# Variants of a minibinder against an Actinomycetes head-tail adaptor

The target is a head-tail adaptor from Actinomycetes.

Target sequence: MGIPAWLLRHEITVEPYEGSGANGPIYGDARTVRCFLDEGRTAVRNSEGREVTAEAVAYCPLDAGIGTEDRVTALGRESRVLTVKRRDGGGLPTPDHLEVALQ

Starting binder sequence: NMTIEEIKKRIFELIRNAFLTKRRAYAEAEKANKLDQPGGLAFDPLVAVHVELKQLAKDNGVPFEKIDEIAAEQFDAVEKELQ

Co-folded model of the target and the binder:
């Protein structure tokens, strides 16, 4: 079961991270993703085990294809994806989604 | 069976209560100076509402697509009220 349609109320722009060049990160073509955007400061733990602060969390469909280091514009603010965690209900009546923590 | 108007009022109240739950939890966390706020404070209560919406559709013989449409409208109405 995915995120209920009535909760997919926000739209974010995602530019996939494609590596680094001489002038910094390289991003691919922008695309839009419908999600539920929860603004608010929260602590998340990255893949290296370090605790970092996210300014927002986007709850996105499992197939959103969002990865760490992607550039995201949400509500007119550009940020980077800090973590992506797959959440599923494990057979419970909770939606399957990606939890995308934004800088 | 509930009328459509009674269903709208019920859904409004369910969503409103979820928003108030989130506001209360957030205020308590900030007072406690906890940086580690769960990212699902708003999302989890609203997911619980979704479970109630499925039951409401079932109990009243209303297609869930109609309930979903009503929930989207009532979400906007609650936001406007609670601004």
């Amino acid at each position: 079961m995915g995120i209920p349609a009535w909760l997919l109320r926000h739209e974010i722009t995602v530019e996939p991270y494609e590596g680094s060049g001489a002038n910094g990160p390289i991003y691919g073509d922008a695309r839009t993703v419908r999600c539920f955007l929860d603004e608010g400061r929260t602590a998340v733990r990255n893949s290296e085990g370090r605790e970092v602060t996210a300014e927002a969390v986007a709850y996105c469909p499992l197939d959103a294809g969002i990865g760490t280091e992607d550039r995201v514009t949400a509500l007119g603010r550009e940020s980077r994806v800090l973590t992506v965690k797959r959440r599923d209900g494990g057979g419970l009546p909770t939606p399957d989604h990606l939890e995308v923590a934004l800088q | 069976n509930m009328t459509i108007e009674e269903i709208k009022k019920r859904i409004f109240e369910l969503i409103r209560n979820a928003f108030l739950t989130k506001r209360r939890a957030y205020a308590e966390a900030e007072k406690a100076n906890k940086l580690d706020q769960p990212g699902g404070l708003a999302f989890d209560p609203l997911v619980a509402v979704h479970v109630e919406l499925k039951q409401l559709a079932k109990d009243n013989g209303v297609p869930f697509e109609k309930i979903d449409e009503i929930a989207a409208e009532q979400f906007d109405a609650v936001e406007k009220e609670l601004q």

All structures and binding outcomes described here are computational predictions, and none has been measured.

1. F75V is predicted to diminish binding relative to the starting binder, our initial working design. Binder F75, on helix 3, lies against target W6 and R9, and valine still reaches both. The partners are the same, so the likely cost is coverage: a small branched side chain buries less of the indole and the arginine stem than a phenyl ring does.

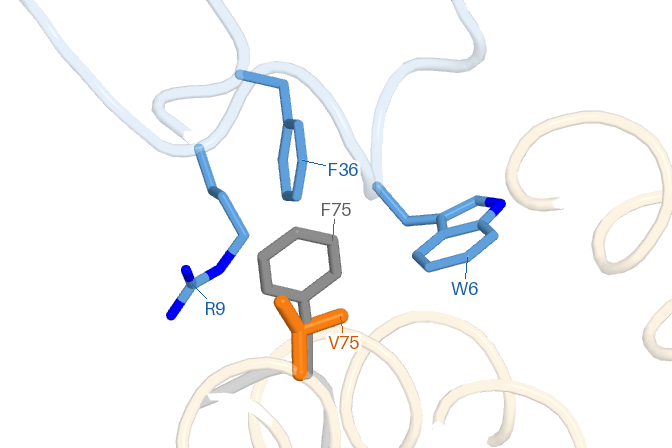
F75V beside target W6, R9 and F36, with the old binder laid onto the new pose, the old side chain in gray, the new one in orange and target residues in blue. Here and below, any dashes link polar atoms that lie close in one sampled model; the discussion ignores those that don't recur across predictions.

2. With F43L/H50W/A72V, the modelled interaction gets much weaker. On binder helix 2, F43 fills a patch formed by target I3, F36, Y59, P95 and H97, while H50 touches target P4 and hydrogen-bonds to W6. Binder A72, on helix 3, only grazes the target. The variant cannot be placed reliably, so we cannot tell which substitution does the damage.

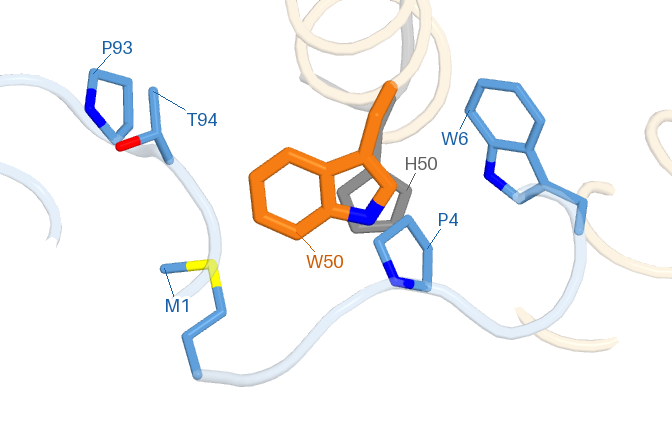
H50W with target M1, P4, W6, P93 and T94.

3. I15T is computed to be unfavorable. Binder I15 reaches from helix 1 to target W6, as part of a largely nonpolar collar around that ring. A smaller, more polar threonine probably lines the collar less well, although there is no dependable pose to confirm it.

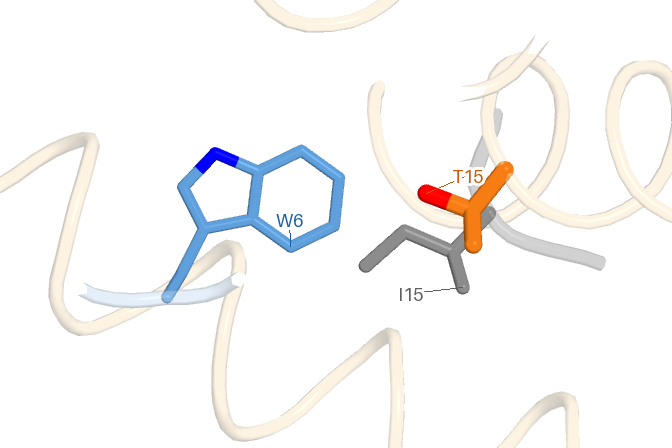
I15T next to target W6.

4. Predicted binding is far weaker for G40I/H50I/F75D. In the working design, the backbone of binder loop residue G40 hydrogen-bonds to target Y59, and binder H50 and F75 both meet target W6. The variant's placement is uncertain. Trading a ring for a carboxylate beside the indole is a plausible cost, as is constraining the loop, but the effects cannot be separated.

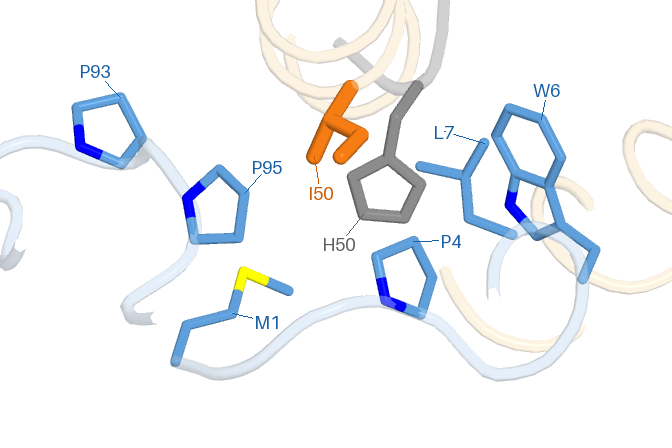
H50I with target M1, P4, W6, L7, P93 and P95.

5. Under Q37T/F43V/V49F, the modelled interface deteriorates sharply, and no convincing pose emerges. Beforehand, the backbone of binder loop residue Q37 bonds to target T42, and binder V49, on helix 2, sits against target W6. Valine may underfill the patch that binder F43 occupies, while phenylalanine at 49 may crowd the tryptophan.

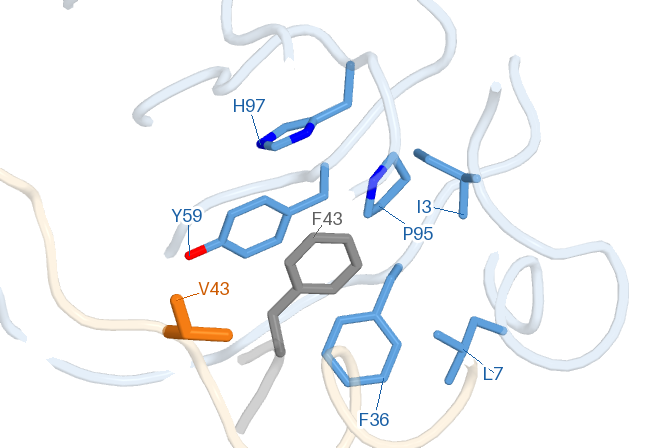
F43V, laid onto the earlier pose, among target I3, L7, F36, Y59, P95 and H97.

6. H50L leaves predicted binding about the same. Leucine gives up the hydrogen bond to target W6 and makes nonpolar contact with target P4, W6 and P95. Binder Y26, V51 and K54 pick up target D38, P93 and M1, respectively, while binder I15 and V49 lose W6. The histidine's hydrogen bond thus seems replaceable, but the working design keeps H50.

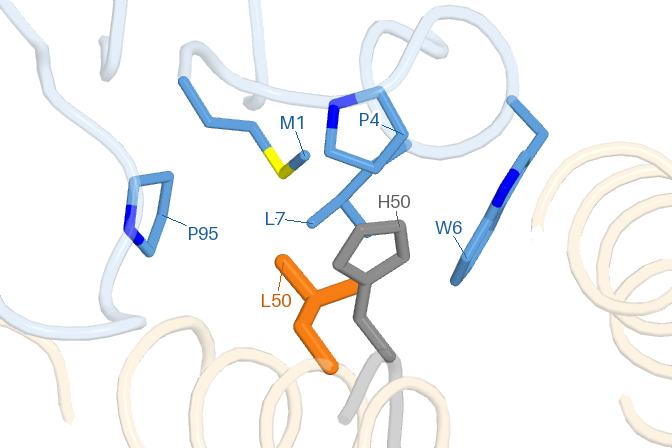
H50L with target M1, P4, W6, L7 and P95.

7. F43W/K54L is predicted to boost binding greatly and becomes the working design. Surprisingly, neither new helix 2 side chain holds a consistent target contact, whereas F43 filled its patch and K54 brushed target M1. Binder L41 covers that patch in this model, and binder Y26, on helix 1, now bonds to target D38 and rests against D38 and G40. The benefit may be indirect; the contacts of the substituted residues do not explain it.

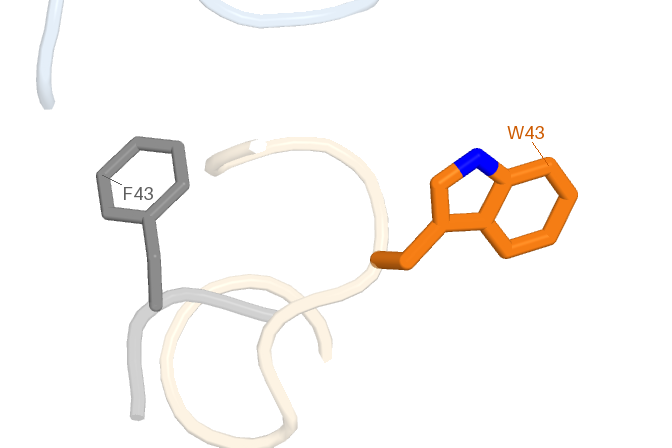
F43W, with the old binder laid onto the new pose and no target residue near enough to draw.

8. For L35P/D36G, predicted binding is weaker. In the binder loop, proline keeps the leucine's contacts with target R41 and T42 and adds A43 and T53. Glycine keeps the backbone bond to target A43 and adds one to R41. However, binder P38 comes away from target V44, V57 and E99, a loss that may outweigh the local gains.

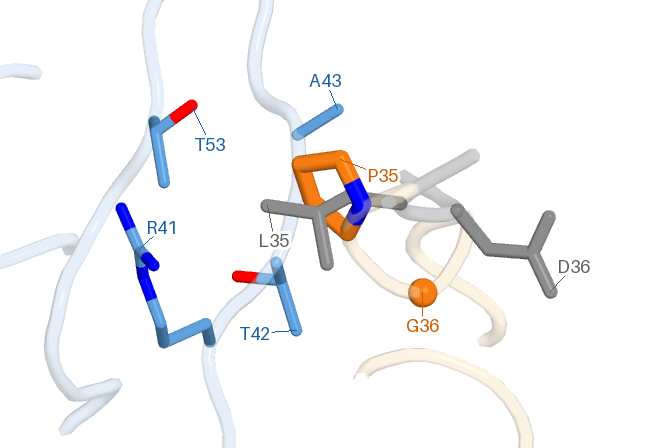
L35P/D36G alongside target R41, T42, A43 and T53.

9. Y26D/G40W/A42S is computed to be strongly unfavorable. Binder D26 puts a negative charge near target D38, where tyrosine offered a hydrogen bond. Binder W40 reaches target T94, and position 42 leaves T94 to bond with D38 as a serine. The salt bridge from binder E30 to target R41 also goes, as does binder L41's contact with target I3. Charge repulsion is a reasonable suspect, though it is not isolated here.

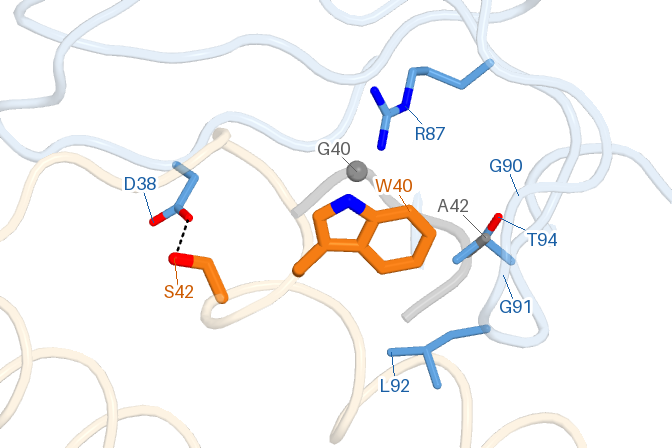
G40W/A42S near target D38, R87, G90, G91, L92 and T94, with the old binder laid onto the new pose.

10. L35N/D36S makes the modelled interaction much weaker. Binder position 35 exchanges target R41 for A43, while the backbone pairing at 36 moves from target A43 to R41. The bridge between binder E30 and target R41 is again lost, and binder Y26 no longer rests on target D38. The loop seems to settle differently, at the expense of neighboring contacts.

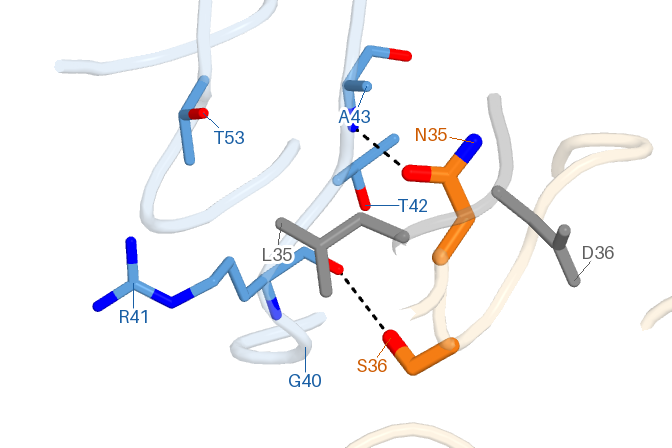
L35N/D36S with target G40, R41, T42, A43 and T53.

11. With L35M/P38I/L41N, the modelled interface improves, and the substitutions are carried forward. The pose shifts: binder M35 only skims target R41, and N41 vacates the hydrophobic patch that leucine held. Binder I38 trades the proline's contacts for target G40 and a backbone pairing with R41, perhaps helped by the amide hydrogen that proline lacks. Binder A42 gains target F36 and D38, and binder W43 reaches target I3, although Y26 loses its contacts. No single substitution can take the credit.

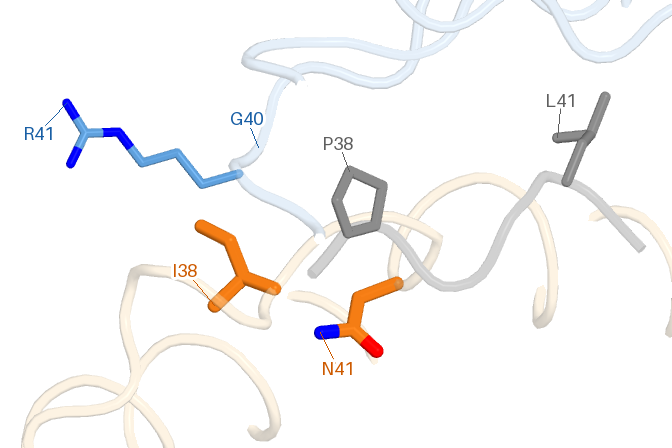
P38I/L41N near target G40 and R41, with the old binder laid onto the new pose.

12. I38T gives stronger predicted binding and joins the working design. Threonine keeps the backbone pairing with target R41 and adds a side-chain hydrogen bond to that residue's backbone. Binder Y26 gains a bond to the backbone of target G40, while binder W43 loses target H97 and binder A72 loses its bond to target R9. A hydroxyl probably suits this exposed stretch of main chain better than a hydrocarbon does.

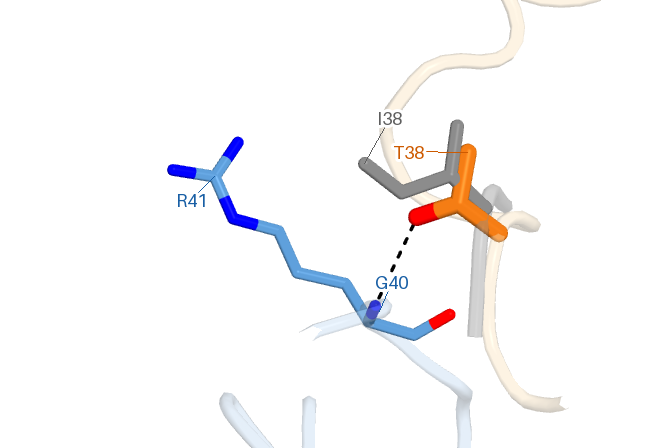
I38T beside target G40 and R41.

13. N41F is computed to be roughly neutral and is not retained. Binder N41, early in helix 2, has only glancing contact with target D38, and phenylalanine bonds to D38 through its backbone. That bond needs no particular side chain, which suggests the position is tolerant in this pose.

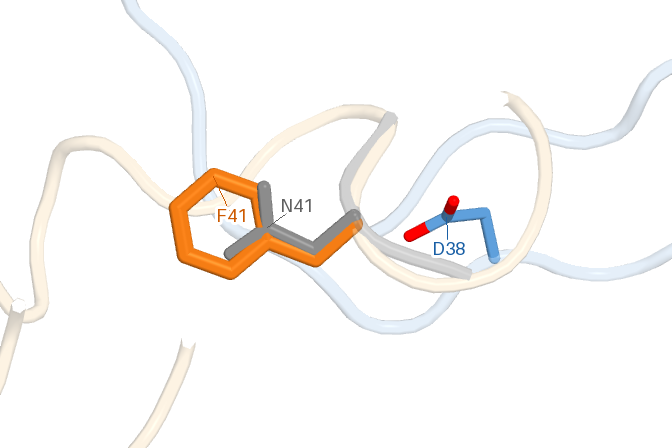
N41F next to target D38.

14. Q37H/L53N/F75I is predicted to diminish binding. Binder position 37 stays peripheral, and I75 still meets target W6 and R9, but N53, on helix 2, scarcely reaches the W6 ring that leucine covered. Binder T38 and Y26 lose their bonds to the target backbone, though binder K22 gains a salt bridge to target D38. Thinner packing around W6 and a loosened loop could both contribute.

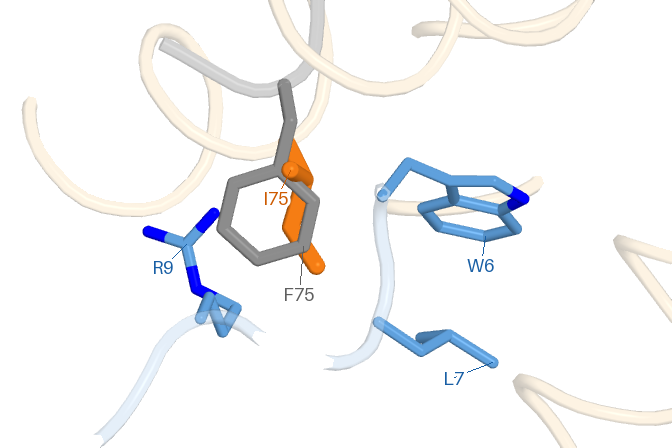
F75I with target W6, L7 and R9.

15. For L53Q/D68E, the modelled interface deteriorates severely. Binder Q53 stays against target W6 and even hydrogen-bonds to it. On helix 3, however, binder D68 bonds to the backbone of target A5 and W6, and glutamate fails to reproduce this. Aspartate may have just the reach to cap that short helix. Binder Y26, T38 and G39 also lose bonds to the target backbone, so the cost need not be purely local.

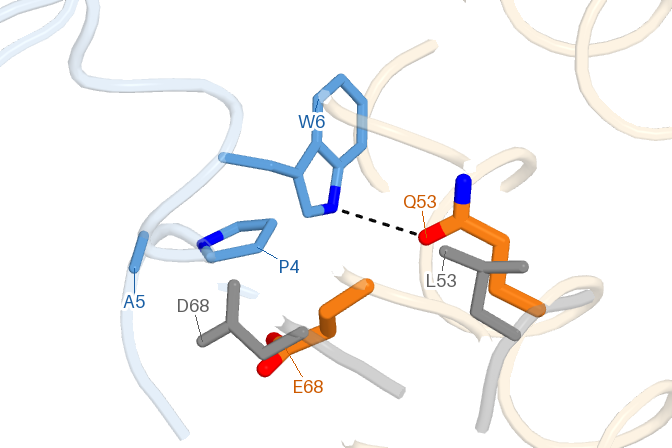
L53Q/D68E around target P4, A5 and W6.

16. The modelled interaction gets weaker with D68N/F75L/D76E. Binder N68 loses the bonds to target A5 and W6 despite matching aspartate in size, hinting that charge matters too. Binder L75 keeps target W6 and R9, but E76 drops the salt bridge to R9, which binder E79 takes over. Binder F64 also leaves target P4. The share of each substitution is unresolved.

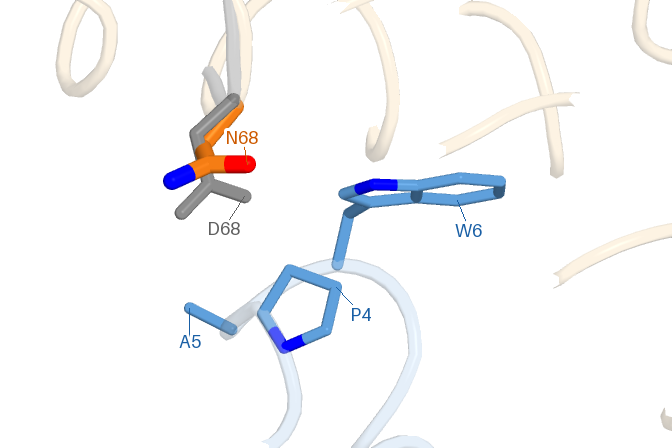
D68N beside target P4, A5 and W6.

17. W43A/V47M is computed to be highly unfavorable. In the working design, binder W43 spans target I3, L7, F36, D38 and Y59, whereas alanine merely brushes Y59 and E99. The pose shifts, and position 47 on binder helix 2, formerly against target T94 and P95, moves into much of the vacated patch as a methionine. Binder T38 and Y26 lose their bonds to the target backbone, so refilling the patch this way apparently pulls the loop out of register.

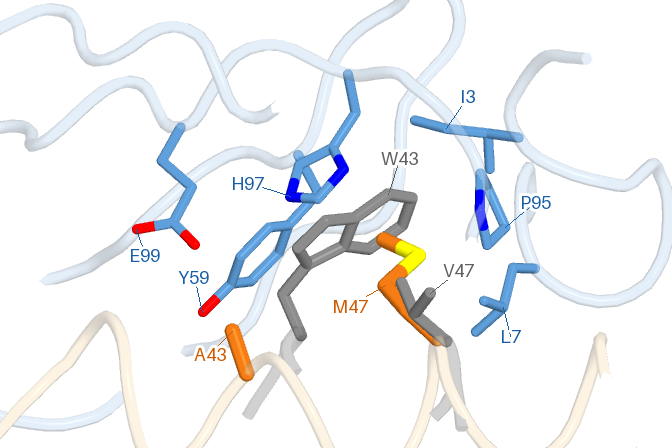
W43A/V47M among target I3, L7, Y59, P95, H97 and E99, with the old binder laid onto the new pose.

The best design of the series is variant 12, which differs from the start by L35M/P38T/L41N/F43W/K54L. Its predicted binding is far stronger than the starting binder's, and its interface is modelled with confidence.

Final binder sequence: NMTIEEIKKRIFELIRNAFLTKRRAYAEAEKANKMDQTGGNAWDPLVAVHVELLQLAKDNGVPFEKIDEIAAEQFDAVEKELQ

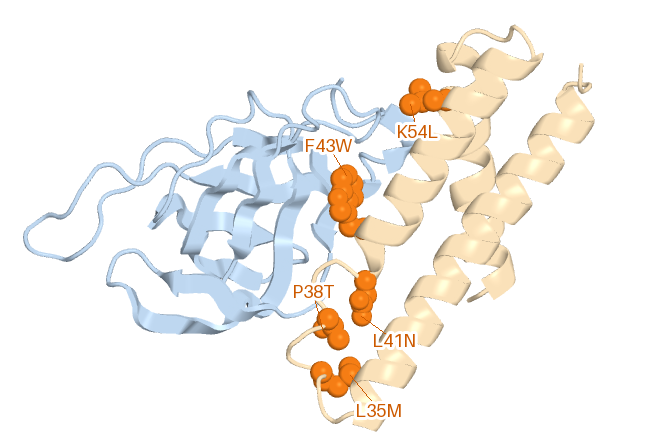
The whole final complex, with the target in pale blue, the binder in pale orange and side chains that differ from the start as orange spheres.

The predictions favor a binder that encloses target W6 in nonpolar side chains, here I15, L46, V49, L53, A71, A72 and F75. Single substitutions support isoleucine over threonine at 15 and phenylalanine over valine at 75. They also favor a large aromatic at binder position 43, over the patch around target I3, F36 and Y59, although that evidence comes from combined substitutions. Binder V47, H50, V51 and L54 extend the surface across target M1, P4 and P93 to P95, and leucine serves about as well as histidine at 50 in the starting background.

Around this core, the models favor polar groups fitted to the target's main chain: binder D68 at target A5 and W6, binder T38 and the adjoining loop backbone along target D38 to R41, and binder Y26 at target G40. Binder D76 adds a salt bridge to target R9. The predictions argue against shrinking the side chains at binder 15, 43 and 75 and, more tentatively, against polar residues at 53, replacing D68, or placing an acid near target D38. Extra loop contacts appear to be worth little when they displace the rest of the interface.